Q: The target is the bAvd-like domain-containing protein from Eubacterium pyruvativorans: MEPLILQKKAEILLNKEVYPVLQKFPKAEKFALCQEIKQAFYRMIRNVMLANNIKRDRIYYLQQVDADLKLLLVLFSIAREQKYITEKKAMQLQERIGELGRITGGLMKAAAAGKA

The starting antibody Fv, numbered sequentially along each chain, is: VH: QVQLPESGPRLVKPSETLSLTCSVSGESISNSYAKWTWIRQHPGKGLEWIGNIDASGYTEYSPSLKTRLTISIDTSKNQFYLRLNSATAADTAVYYCARMGEHYESADFDGKAMDVWGQGTTVTVSS VL: DIVMTQSPLSLPVTPGEPASISCRSSQSLVDYFGFNSLDWYLQKPGQSPQLLIYLASKRFSGVPDRFSGSGSGTYFTLKISRVEAEDVGVYYCMQNVEPPYTFGQGTKVEIK

A: All structures and binding effects here are computed, not measured, so they may be mistaken.

Q: What happens with H:A34T and H:M100R, in heavy-chain loops CDR-H1 and CDR-H3?

A: H:Ala34 and H:Met100 only graze the target's Arg102. The mutant is predicted to bind more weakly than the start. Both new residues still just brush Arg102, so contacts explain little, though another positive charge near that arginine may be unwelcome.

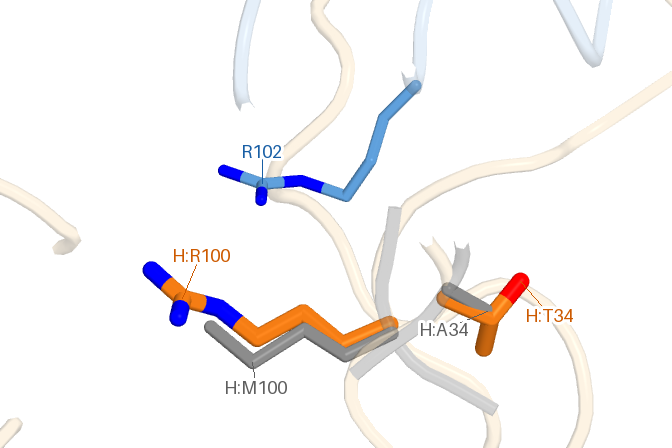
H:A34T and H:M100R beside Arg102, with old side chains gray, new ones orange and target residues blue. Dashes in these pictures mark polar contacts in a single prediction; the description keeps to bonds found in a majority of the models.

Q: What about H:G101E with H:K112D, both in CDR-H3?

A: H:Gly101 lightly touches the target's Arg102 and Ile103, while H:Lys112 rests against its Glu99. These swaps are predicted to destabilize the complex greatly, and no reliable pose emerges. Aspartate might repel Glu99, or glutamate might crowd the space glycine leaves.

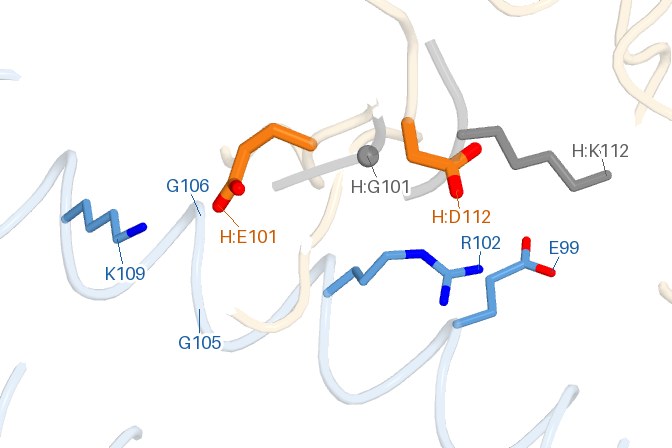
H:G101E and H:K112D laid onto the earlier pose, near target Glu99, Arg102 and Lys109.

Q: And H:Y33Q in CDR-H1 with H:F109I in CDR-H3?

A: H:Tyr33 hydrogen-bonds to the target's Asp66 and packs against Asp66, Gly101 and Arg102. H:Phe109 skims its Ile5 and Ile103. Much weaker binding is predicted. Glutamine keeps only the Arg102 contact, and isoleucine has no lasting partner. Losing tyrosine's broad ring and hydroxyl is a plausible cause, though both swaps could contribute.

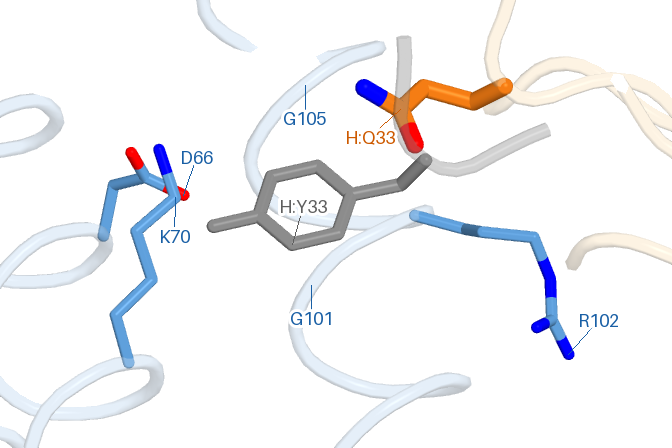
H:Y33Q among target Asp66, Gly101 and Arg102.

Q: How does H:K35Y in CDR-H1 fare alongside H:E105D and H:D110S in CDR-H3?

A: H:Lys35 forms a salt bridge with the target's Glu95 and lies against its like-charged Arg102. H:Glu105 pairs with Lys115, and H:Asp110 makes a backbone hydrogen bond to Lys9. The trio is predicted to destabilize the complex. Tyrosine packs on Arg102, but the other two lose steady contact. The pose shifts, and the H:Glu102 bridge to target Lys109 breaks too. The lost charge pairs probably matter.

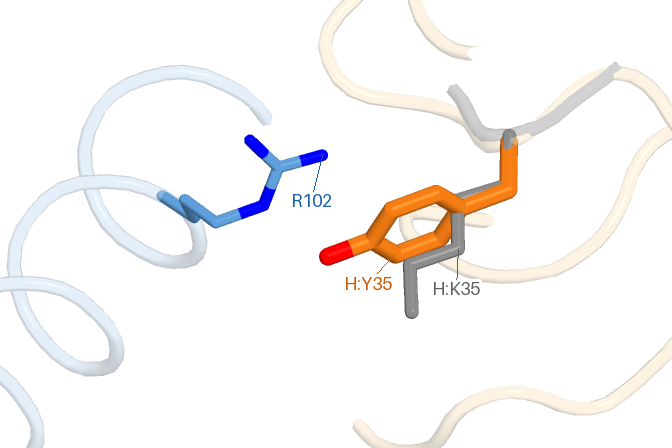
H:K35Y beside target Arg102, with the old binder laid onto the new pose.

Q: What does H:K35Y do alone?

A: It again replaces the lysine that pairs with Glu95 and sits by Arg102. This mutant is predicted to bind far more weakly than the start. Tyrosine hydrogen-bonds to Arg102, but the pose moves and H:Tyr33 loses its bond to Asp66. The salt bridge seems worth the nearby repulsion. The previous mutant's other swaps apparently soften the loss, for unclear reasons.

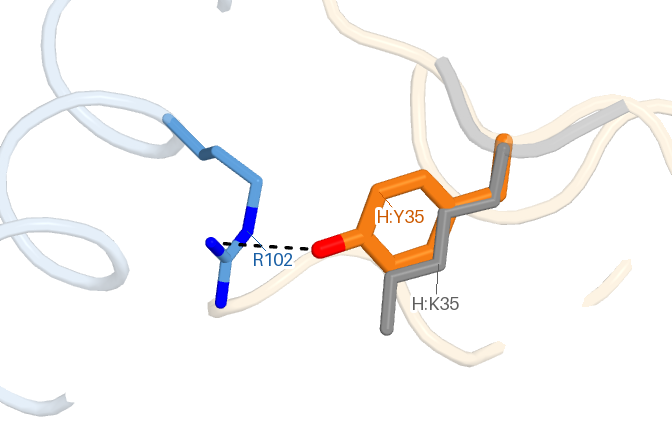
H:K35Y alone near target Arg102, with the old binder superimposed on the new pose.

Q: Suppose H:D110R joins L:Y32N and L:Y101S, in light-chain loops CDR-L1 and CDR-L3?

A: H:Asp110 has its backbone bond to Lys9. L:Tyr32 lies against the target's Leu13, Lys16 and Arg96, hydrogen-bonding to Glu17 and, through its backbone, to Lys16. L:Tyr101 makes no lasting contact. The prediction is much weaker binding, with no trustworthy pose. Asparagine may cover too little surface, or arginine may repel Lys9.

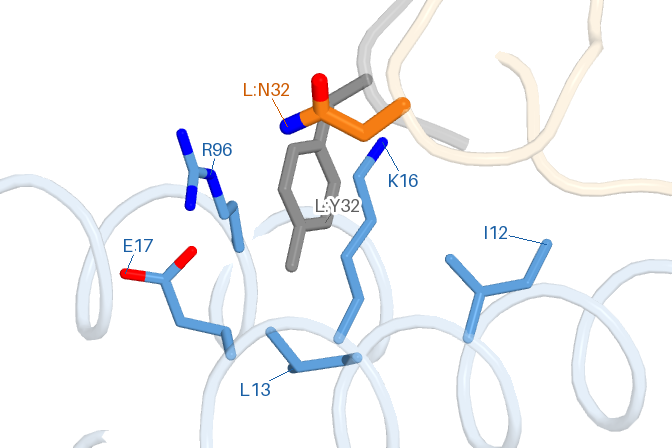
L:Y32N laid onto the earlier pose, near target Leu13, Lys16, Glu17 and Arg96.

Q: What about just L:Y32F?

A: This removes the hydroxyl from the ring that lies against Leu13, Lys16 and Arg96 and bonds to Glu17. It is predicted to bind more tightly and becomes the best design so far. Phenylalanine keeps the packing and the backbone bond to Lys16, and now packs on Glu17. Ring contact evidently matters more than the hydroxyl, whose bond may not repay the cost of shedding water.

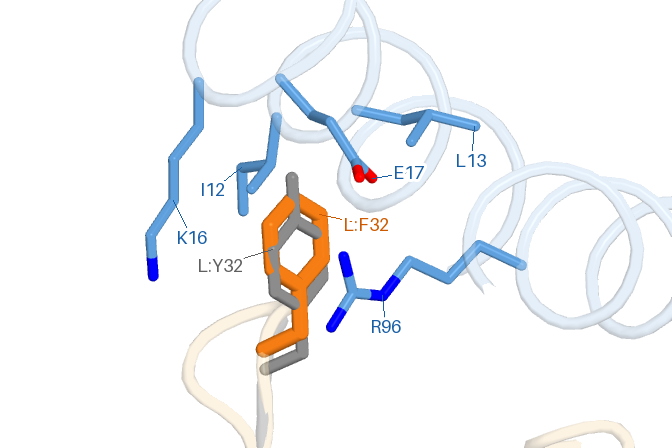
L:Y32F among target Ile12, Leu13, Lys16, Glu17 and Arg96.

Q: From there, what do H:F109Y and L:F32S do?

A: H:Phe109 grazes Ile5 and Ile103, while L:Phe32 covers Leu13, Lys16, Glu17 and Arg96. The pair is predicted to destabilize the complex severely, leaving the pose uncertain. Serine is probably too small to replace the ring, though the added hydroxyl at H:109 may also cost something.

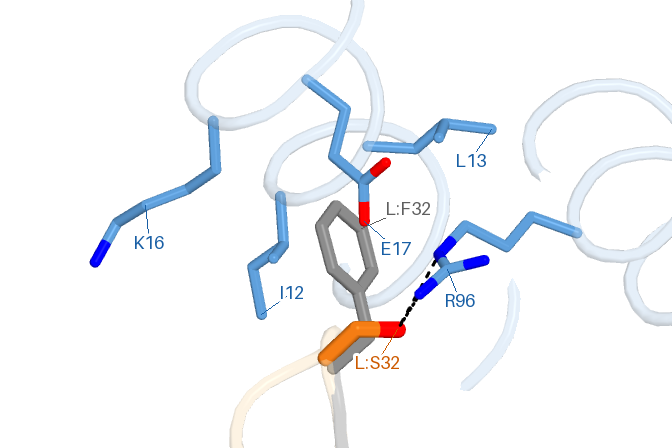
L:F32S near target Leu13, Lys16, Glu17 and Arg96.

Q: And H:Y104E in CDR-H3 with L:F35D in CDR-L1?

A: H:Tyr104 rests on the target's Gly106, Lys109 and Ala110, and L:Phe35 on its Ile5, Lys8 and Lys9. These swaps are predicted to stabilize the complex, and both carry forward. Glutamate packs on Lys109 and bridges to Lys115, while aspartate pairs with Lys9 despite nearby Glu99. Acids seem to suit these lysine-rich patches, though neither swap is tested alone.

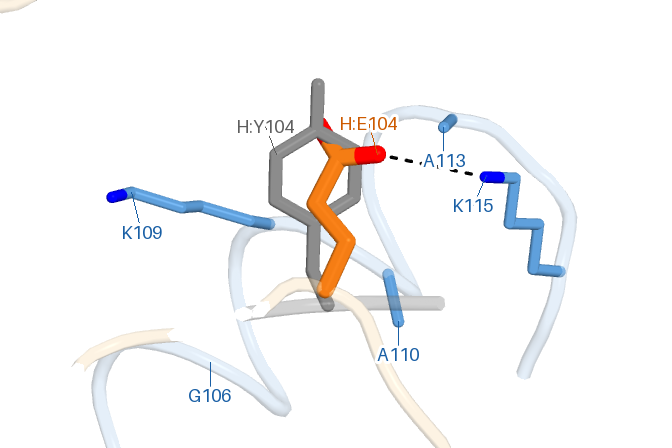
H:Y104E near target Lys109, Ala110 and Lys115.

Q: What comes of H:A107S and H:D110G in CDR-H3, plus L:V97L in CDR-L3?

A: H:Ala107 brushes the target's Ile5 and Leu107, and H:Asp110 now only skims Lys9, Glu99 and Ile103. L:Val97 has no steady contact. Tighter binding is predicted, so all three enter the best design so far. The new residues touch little, but their neighbors adjust. H:Phe109 gains a backbone bond to Lys9, H:Gly111 switches its backbone bond from Arg102 to Glu99, and H:Lys112 pairs with Glu95. Glycine may let the loop settle, but the credit cannot be divided.

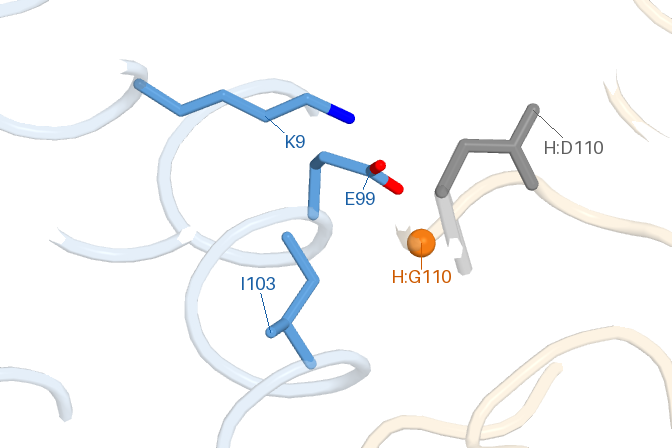
H:D110G near target Lys9, Glu99 and Ile103.

Q: What about H:D108Y, H:F109Y and H:G111R in that same loop?

A: H:Asp108 packs against Leu107 and H:Phe109 against Ile5, while the backbones of H:Phe109 and H:Gly111 bond to Lys9 and Glu99. The mutant is predicted to bind much more weakly, and cannot be placed with confidence. Three larger side chains may overfill a closely fitted stretch.

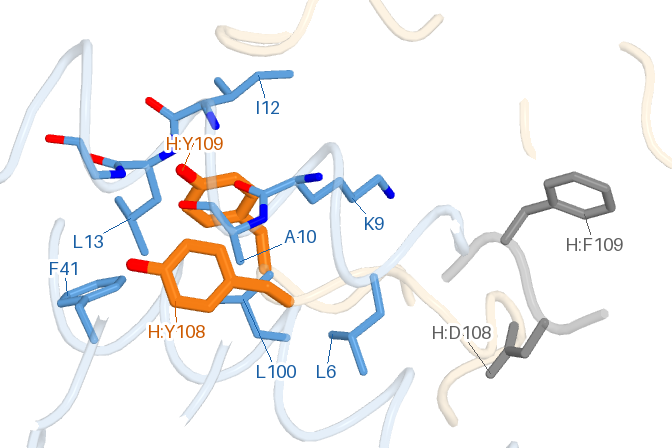
H:D108Y and H:F109Y laid onto the earlier pose, near target Leu6, Lys9, Leu13 and Leu100.

Q: How do H:E102Q in CDR-H3 and L:F33Y in CDR-L1 fare?

A: H:Glu102 packs on the target's Arg102, Gly105 and Lys109, holding the last by a salt bridge and a backbone bond. L:Phe33 sits against Lys9, Ile12, Arg96 and Glu99. A large destabilization of the complex is predicted. Tyrosine keeps its ring contacts, adds Leu13 and bonds to the Arg96 backbone. Glutamine, however, loses steady contact, and the H:Glu27 bridge to Lys109 also goes. That points to the missing charge, without isolating it.

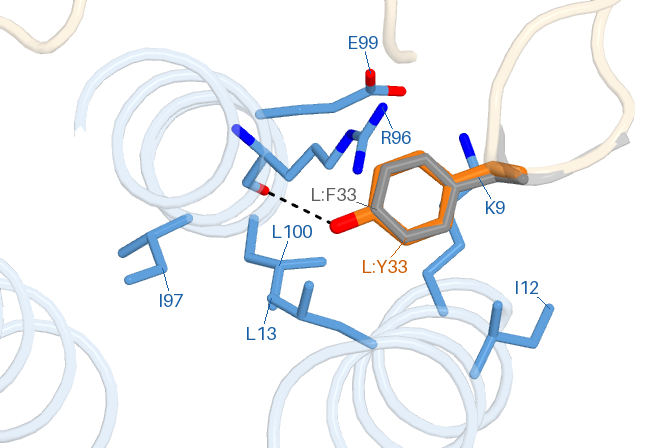
L:F33Y among target Lys9, Ile12, Leu13, Arg96 and Glu99.

Q: And H:Y33H with H:D54Y in CDR-H2?

A: H:Tyr33 now hydrogen-bonds to the target's Asp66 and Lys70 and packs on Asp66, Gly101 and Arg102. H:Asp54 just reaches Gln94. This pair is predicted to bind far more weakly. Histidine keeps a bond to Asp66 but loses the one to Lys70, while the new tyrosine packs on Gln94 and bonds to Glu95. Farther off, the H:Glu104 bridge to Lys115 and the H:Phe109 bond to Lys9 vanish. The local gains may come at the expense of the overall fit.

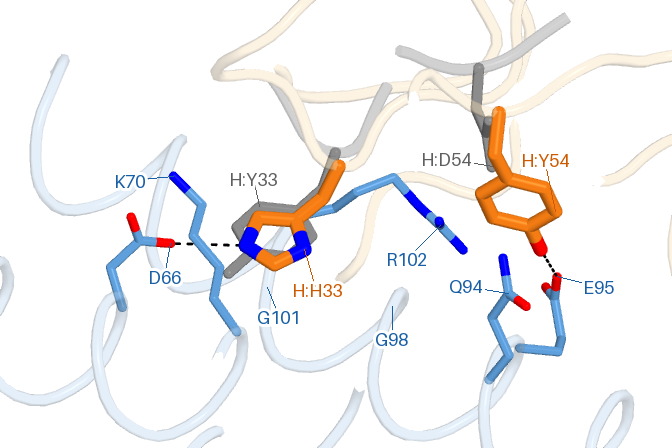
H:Y33H and H:D54Y near target Asp66, Lys70, Gln94, Glu95 and Arg102.

Q: What happens with H:S106P in CDR-H3 and L:F32M?

A: H:Ser106 lies against the target's Lys115 and Ala116, and L:Phe32 against Ile12, Leu13, Lys16, Glu17 and Arg96. The swaps are predicted to destabilize the complex strongly. Proline makes no steady contact, methionine loses Lys16, and CDR-H3 gives up its backbone bonds to Lys9 and Glu99. Proline may distort the loop, and methionine may fit less well than a flat ring.

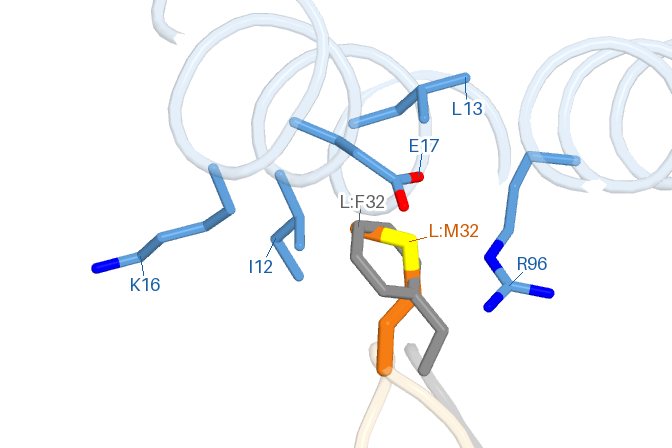
L:F32M among target Ile12, Leu13, Lys16, Glu17 and Arg96.

Q: Which design is best overall?

A: The one carrying H:Y104E, H:A107S, H:D110G, L:Y32F, L:F35D and L:V97L. It is predicted to bind much more tightly than the start, with a confidently modelled interface.

Its sequence is: VH: QVQLPESGPRLVKPSETLSLTCSVSGESISNSYAKWTWIRQHPGKGLEWIGNIDASGYTEYSPSLKTRLTISIDTSKNQFYLRLNSATAADTAVYYCARMGEHEESSDFGGKAMDVWGQGTTVTVSS VL: DIVMTQSPLSLPVTPGEPASISCRSSQSLVDFFGDNSLDWYLQKPGQSPQLLIYLASKRFSGVPDRFSGSGSGTYFTLKISRVEAEDVGVYYCMQNLEPPYTFGQGTKVEIK

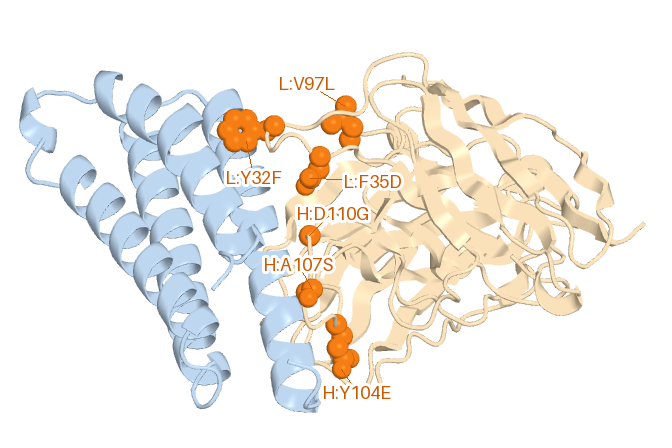
The whole final complex, with the target pale blue, the binder pale orange and side chains that differ from the start as orange spheres.

Q: What does this target want from a binder?

A: The predictions favor acids facing its lysines: H:Glu27 and H:Glu102 at Lys109, H:Glu104 at Lys115, and L:Asp35 at Lys9. Its Glu95 is met by H:Lys35 and H:Lys112.

They also favor rings on its helices: H:Tyr33 between Asp66 and Arg102, L:Phe32 and L:Phe33 around Ile12 and Arg96, and H:Phe109 on Ile5. Glycines at H:110 and H:111 seem to suit the loop whose backbone bonds to Lys9 and Glu99.

The clearest lessons, from single swaps, are to prefer phenylalanine over tyrosine at L:32 and to avoid tyrosine in place of H:Lys35. Combined swaps argue more tentatively against replacing the rings at H:33 and L:32 with smaller or nonaromatic residues, neutralizing H:Glu102, reversing the charge of H:Lys112, or adding bulk or proline from H:106 to H:111.